Substitutions in a minibinder against S-adenosylmethionine decarboxylase

Our target was the S-adenosylmethionine decarboxylase proenzyme from Paraglaciecola, the precursor of an enzyme of polyamine synthesis. The site lay across a set of beta strands and their neighbouring loops, where aromatic rings mixed with polar and charged side chains.

The target sequence was: MQNNYTPGKHLLLDLYQARNLSDISSVEQALMEAASACDAIVLQKNFHSFGEEQGITGMLLLSESHISIHTWPESHFAAVDIFMCGNCDPNLALAPIKKHFCPERVDVREFDRGTLLKKPLQIDGSI

The 81-residue minibinder began as: GYGEADYQRVLSLYEDPEEREAFKSFYNEAREFLEKYSGRGAYLVRLLMDNVMTGKLSAKTANKFLEHIKETVELIEASRQ

In silico complex, binder last:
Amino acid sequence: MQNNYTPGKHLLLDLYQARNLSDISSVEQALMEAASACDAIVLQKNFHSFGEEQGITGMLLLSESHISIHTWPESHFAAVDIFMCGNCDPNLALAPIKKHFCPERVDVREFDRGTLLKKPLQIDGSI
Amino acid sequence: GYGEADYQRVLSLYEDPEEREAFKSFYNEAREFLEKYSGRGAYLVRLLMDNVMTGKLSAKTANKFLEHIKETVELIEASRQ
């Protein structure tokens, strides 16, 4: 059973009308720059292209953190998942990701891991 | 889709015990996911399955992607409760 505290922060980014979704080297570079912006140390990287029209899946394993991406070039869409523990702020990754993929809209969902136990109901504009 | 004959054929191509276990785990978990989920996550898992079954992607690497896809789906589902 978890207490009401936050051991990490998780961002899910949906990138609409995005570009640069098919070149595996450039997608990897974008995630490496995002990790650098968060001062994260990359431990392992795995990237795979399903083909020019089917997109790329990639992830960086960081020290107790991760960044992943899935691209749909045929839909001009990408999903980015950023989880950071400790003192790292995953919001710092937004600028390099937006710069690289040039989306017209970014929907951001933010989750505080371990904070949902005994949370009060929504109050005056929260969540 | 893939059936028992496809599974056994691909399984027989792995000589390393760790790779064989990785493939068994991936195949079963991916099929289980595809029976339960649809949408973009299922599309990705189908791509993973196709690439593993045709030798374009290792099962070990595919397991890492699959575990992450499942984690994201579970996170989204939990946030709606």

All structures and binding effects here were predicted from computer-generated interfaces, and none was measured. The binder met the target mainly through helices 3 and 4. Each design was compared with the best one so far, which we will call the parent sequence.

The first design made L75T in helix 4, where leucine had rested against target H10 and F111. The predicted outcome was a large loss of affinity. Threonine kept only F111, and the binder shifted, losing contacts with target Q44 and N46. The small polar side chain probably covered this patch poorly, and leucine stayed.

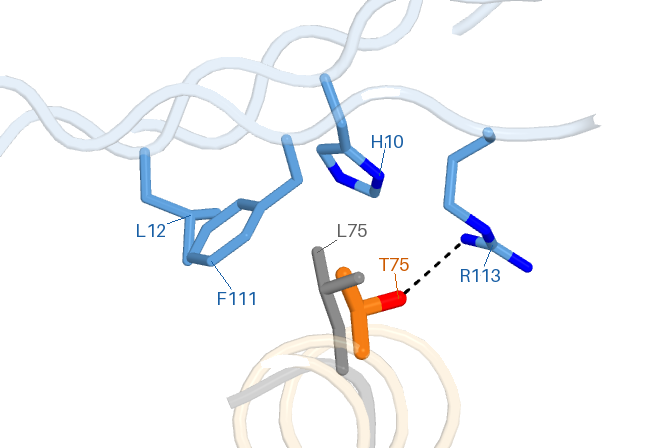
L75T is shown with target H10, L12, F111 and R113, with the old side chain gray, the new one orange and the target residues blue. In every panel, a dashed line is a polar contact in that particular model; the text counts only contacts that most of the models share.

Next came L47I, K56M and K64M. Binder L47 in helix 3 had touched target F50 and Q54, loop residue K56 had grazed target H48, and K64 in helix 4 had hydrogen-bonded to target Q44. With these substitutions, modelled affinity fell sharply. The binder could not be placed reliably, so no single change could be blamed, and all were dropped.

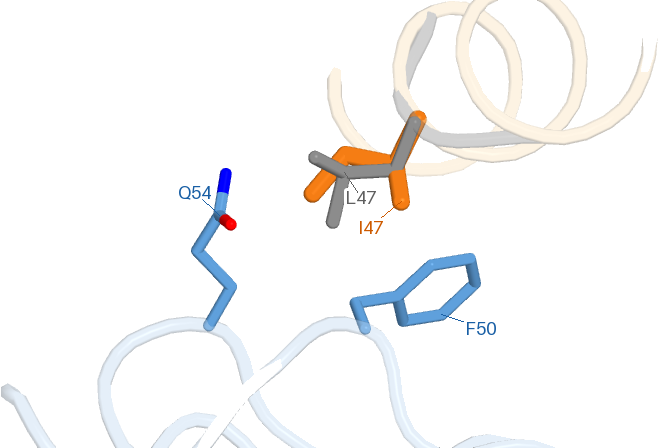
L47I is overlaid on the parent's pose beside target F50 and Q54.

G41F replaced a helix 3 glycine that had no steady contact with the target. This variant was predicted to gain affinity. The new ring lay against target W72, while binder L44 reached target F50 and binder K64 and H68 reached target M59, although H68 lost its hydrogen bond to target S68. Added aromatic packing likely explained the gain, and this design became the parent sequence.

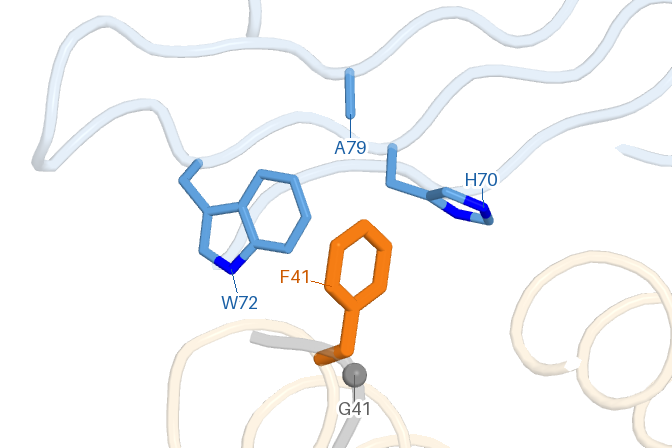
G41F is shown with target H70, W72 and A79.

F65Y added a hydroxyl to a helix 4 ring that spanned target N46, F47, H48, T57, G58 and M59. The substitution compromised computed affinity. Tyrosine lost F47 and G58, suggesting that the hydroxyl kept the ring from settling against the strands. Phenylalanine was retained.

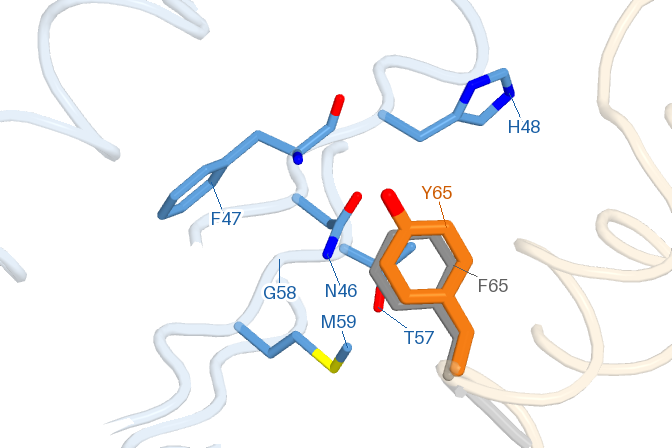
F65Y is shown with target N46, F47, H48, T57, G58 and M59.

L44M changed the helix 3 leucine lying among target F50, H70 and W72. Under this variant, binding was predicted to be strongly disfavoured. No dependable arrangement emerged, so contacts could not explain the result, and the parent sequence stood.

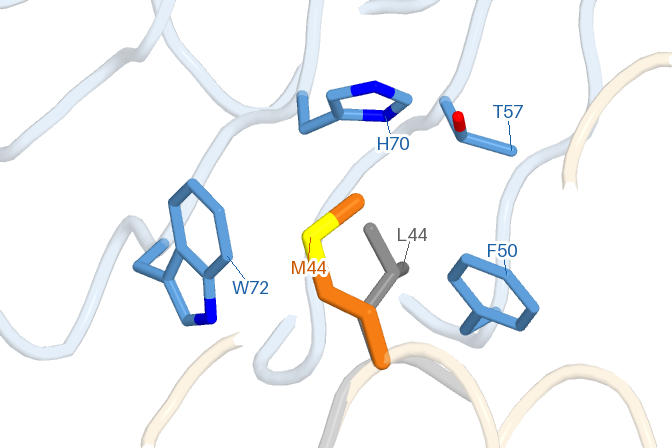
L44M is overlaid on the parent's pose among target F50, T57, H70 and W72.

The following design combined L44M with L47R and L75I. Binder L44 had touched target F50, H70 and W72, L47 had met target F50 and Q54, and L75 had covered target H10, L12 and F111. The variant was expected to bind about as well as the parent sequence, which stayed in place. Methionine and isoleucine kept their predecessors' partners, while arginine gave up Q54 and formed a salt bridge with target E74. Methionine's effect apparently depended on its company.

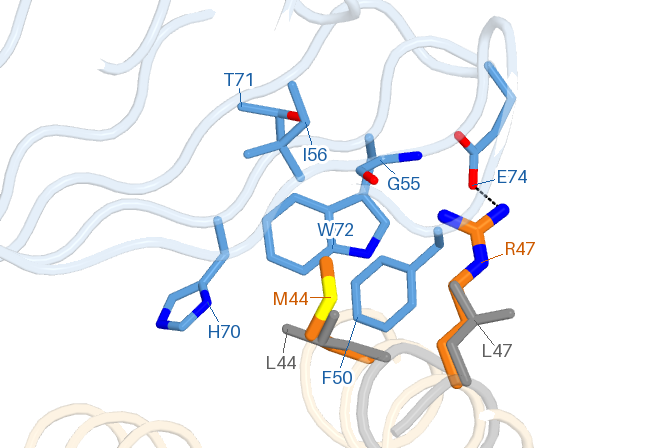
L44M and L47R are shown with target F50, H70, W72 and E74.

L75E put an acid in place of the leucine on target H10, L12 and F111. The prediction was a large loss of affinity, and the design was set aside. Its position on the target was uncertain, but burying a charge in this largely nonpolar patch would plausibly be costly.

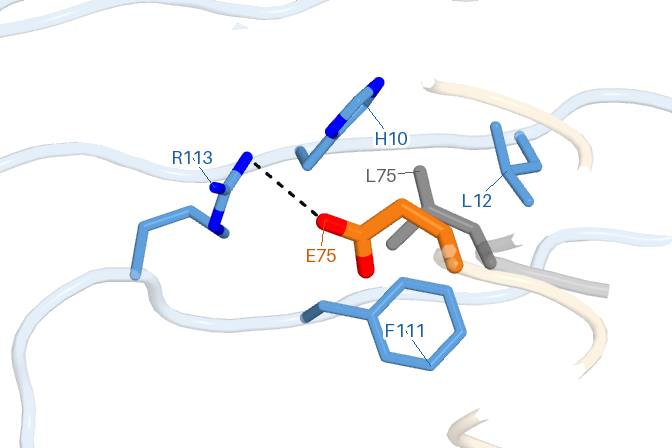
L75E is shown with target H10, L12, F111 and R113.

Then L44I, L57I and F65Y came together. Binder L44 had sat among target F50, H70 and W72, loop residue L57 against target H48, and F65 across the strands. Here predicted affinity dropped steeply. I57 still reached H48, but I44 kept only W72, and tyrosine again lost target F47 and G58. Poorer packing on both helices may have added up, and nothing was carried forward.

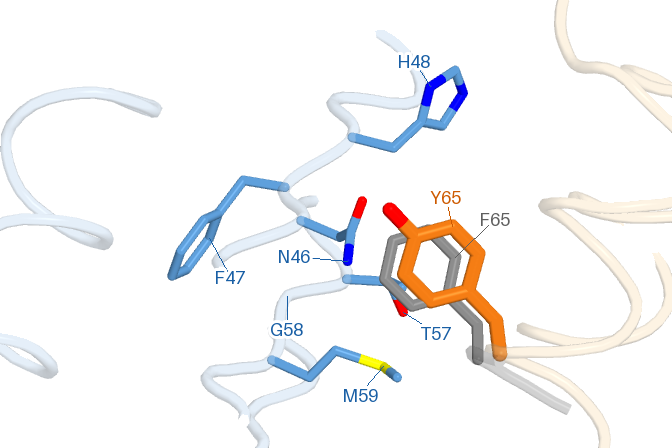
F65Y is shown in this combination with target N46, F47, H48, T57, G58 and M59.

Another design joined L47K and L48N in helix 3 with E71Y in helix 4. Both leucines had touched target F50, and L47 also target Q54. The glutamate had lain against target H10, near the like-charged D81, and formed a salt bridge with target R113. The variant was predicted to lose much of its affinity and was discarded. It had no trustworthy placement, though stripping hydrophobic cover from F50 may have contributed.

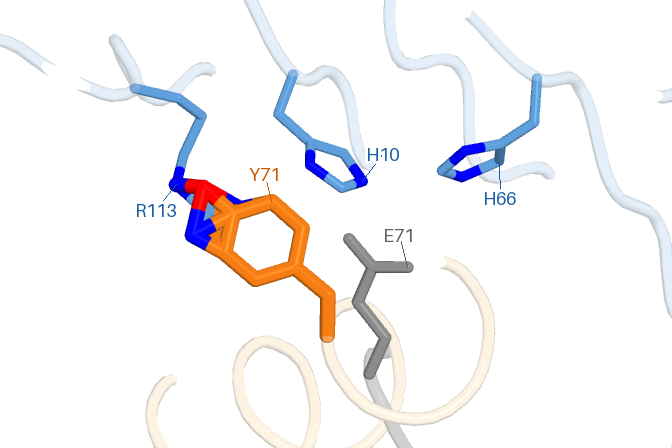
E71Y is shown with target H10, H66 and R113.

Y43K, L44M and L47R all fell on helix 3. The tyrosine had leaned on target W72, and the leucines together had covered target F50, Q54, H70 and W72. These substitutions boosted modelled affinity. Binder K43 and R47 both formed salt bridges with target E74, and R47 also hydrogen-bonded to the backbone of Q54. M44 preserved the leucine's contacts, and binder R40 gained a backbone hydrogen bond with W72. Positive charge beside the acidic loop residue probably helped, although no substitution was isolated. All three entered the parent sequence.

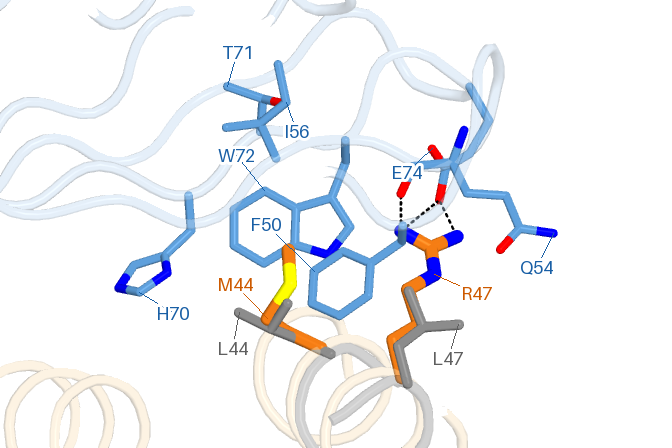
L44M and L47R are shown with target F50, Q54, H70, W72 and E74.

S38D, N51M and I69Q followed. The loop serine had no lasting target contact, the helix 3 asparagine had hydrogen-bonded to target H48 and touched F50, and the helix 4 isoleucine had met target H70. Interaction was computed to be heavily disfavoured. Aspartate remained out of contact, methionine kept F50 without the hydrogen bond, and glutamine only brushed H70. These losses perhaps outweighed new hydrogen bonds from binder H68 to target S68 and D81. The design was dropped.

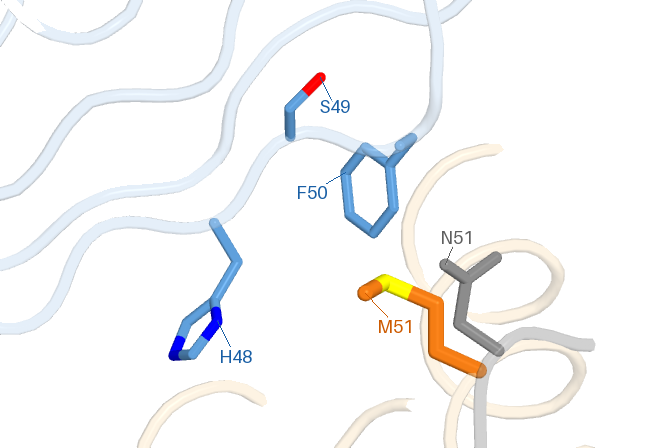
N51M is shown with target H48, S49 and F50.

L75I was then made alone, at the leucine on target H10, L12 and F111. The variant was predicted to bind far worse, and leucine remained. Isoleucine now met a different patch, target L94, A95, K98 and V106, and binder M44 lost target H70. Because isoleucine had held the original patch in an earlier combination, its branched shape alone could not explain this.

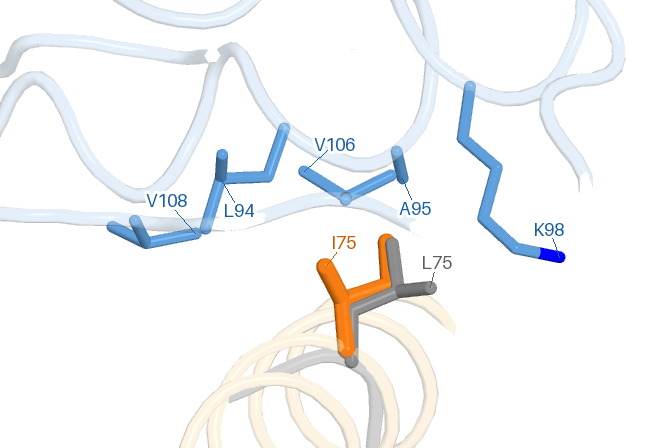
L75I is shown with target L94, A95, K98 and V106, with the parent overlaid on the variant's pose.

The next design carried R40K, R47I and F65W. In helix 3, binder R40 had engaged target W72 and F77, and R47 target F50, Q54 and E74, while F65 had covered the strands from helix 4. The predicted result was a large loss of affinity, so none was kept. The binding geometry was unresolved, leaving the lost charge at 47 and the bulkier ring at 65 as possible causes only.

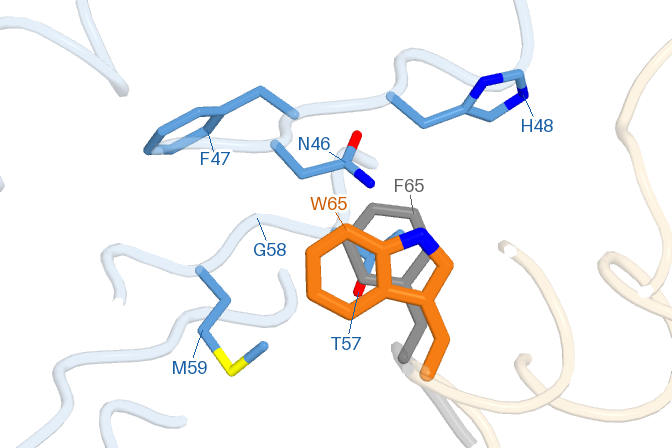
F65W is shown with target N46, F47, H48, T57, G58 and M59.

N51S shortened the helix 3 side chain that hydrogen-bonded to target H48 and touched target F50. With this substitution, predicted affinity climbed. Serine kept the hydrogen bond and nestled against H48 in place of F50. A smaller polar group seemed to fit better beside the histidine, and it joined the parent sequence.

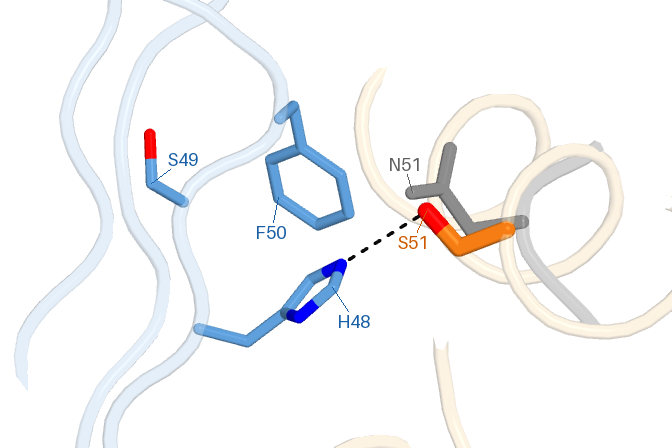
N51S is shown with target H48, S49 and F50.

R40E, R47L and F65M replaced the arginine on target W72 and F77, the arginine bridging to target E74, and the phenylalanine on the strands. This variant was expected to lose a great deal of affinity. Glutamate held W72 but lost F77, leucine lacked the salt bridge and the hydrogen bond to target Q54, and methionine missed target G58. Any of these could have mattered, and the parent sequence was unchanged.

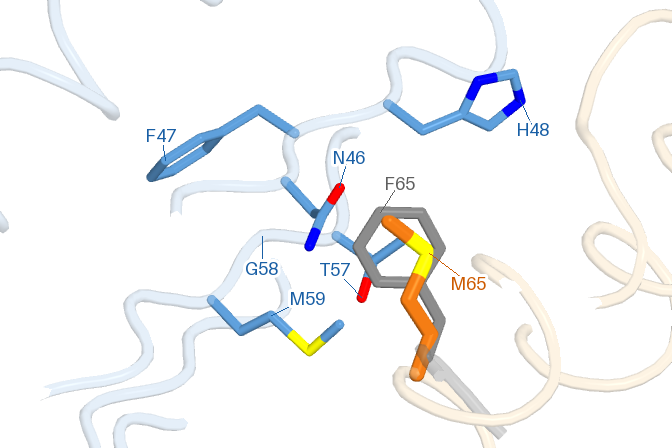
F65M is shown with target N46, F47, H48, T57, G58 and M59.

K56L altered the loop lysine that skimmed target H48. The substitution left computed affinity about the same. Leucine made equally marginal contact, which suggested that this position contributed little, and lysine stayed.

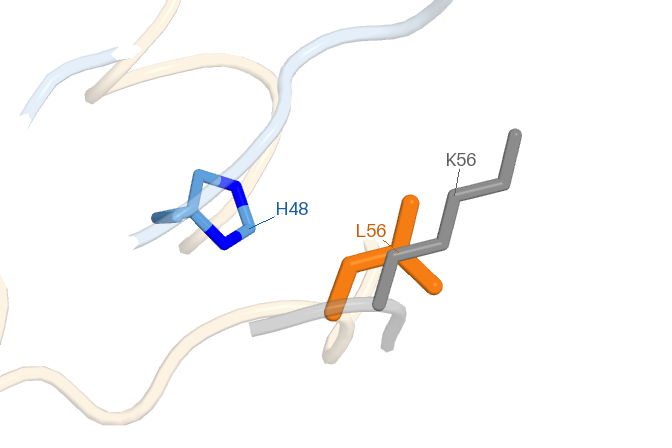
K56L is shown with target H48.

H68N replaced the helix 4 histidine resting on target M59, H66 and S68. Under this variant, interaction was predicted to be disfavoured. Asparagine hydrogen-bonded to target S68 and H70 but left M59 and H66. The new bonds apparently did not repay the ring's packing, so histidine was kept.

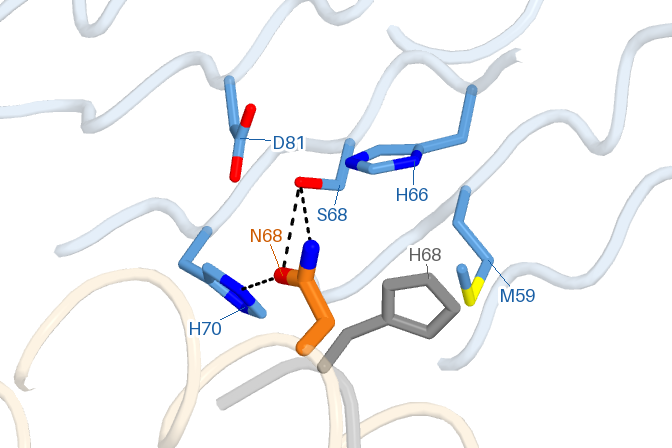
H68N is shown with target M59, H66, S68, H70 and D81.

The best design overall carried G41F, Y43K, L44M, L47R and N51S. It had a confidently modelled interface and was predicted to bind far better than the start.

Its sequence was: GYGEADYQRVLSLYEDPEEREAFKSFYNEAREFLEKYSGRFAKMVRRLMDSVMTGKLSAKTANKFLEHIKETVELIEASRQ

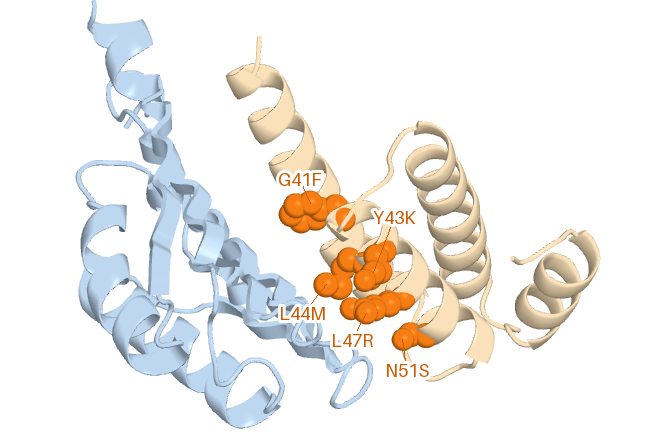
The final complex is shown with the target pale blue, the binder pale orange and the side chains that differ from the start as orange spheres.

So what did this target want? On binder helix 3, the predictions favoured an aromatic ring at 41 against target W72 and a small hydrogen-bonding side chain at 51 beside target H48. They also favoured positive charges at 43 and 47 near target E74, as a set with methionine at 44, which fared badly alone. On helix 4, they favoured phenylalanine at 65 across the strands, histidine at 68 against target M59 and H66, and leucine at 75 on target H10, L12 and F111.

The predictions argued against adding a hydroxyl at 65, trading the ring at 68 for an amide, or putting a polar or acidic side chain at 75, where even isoleucine was unreliable.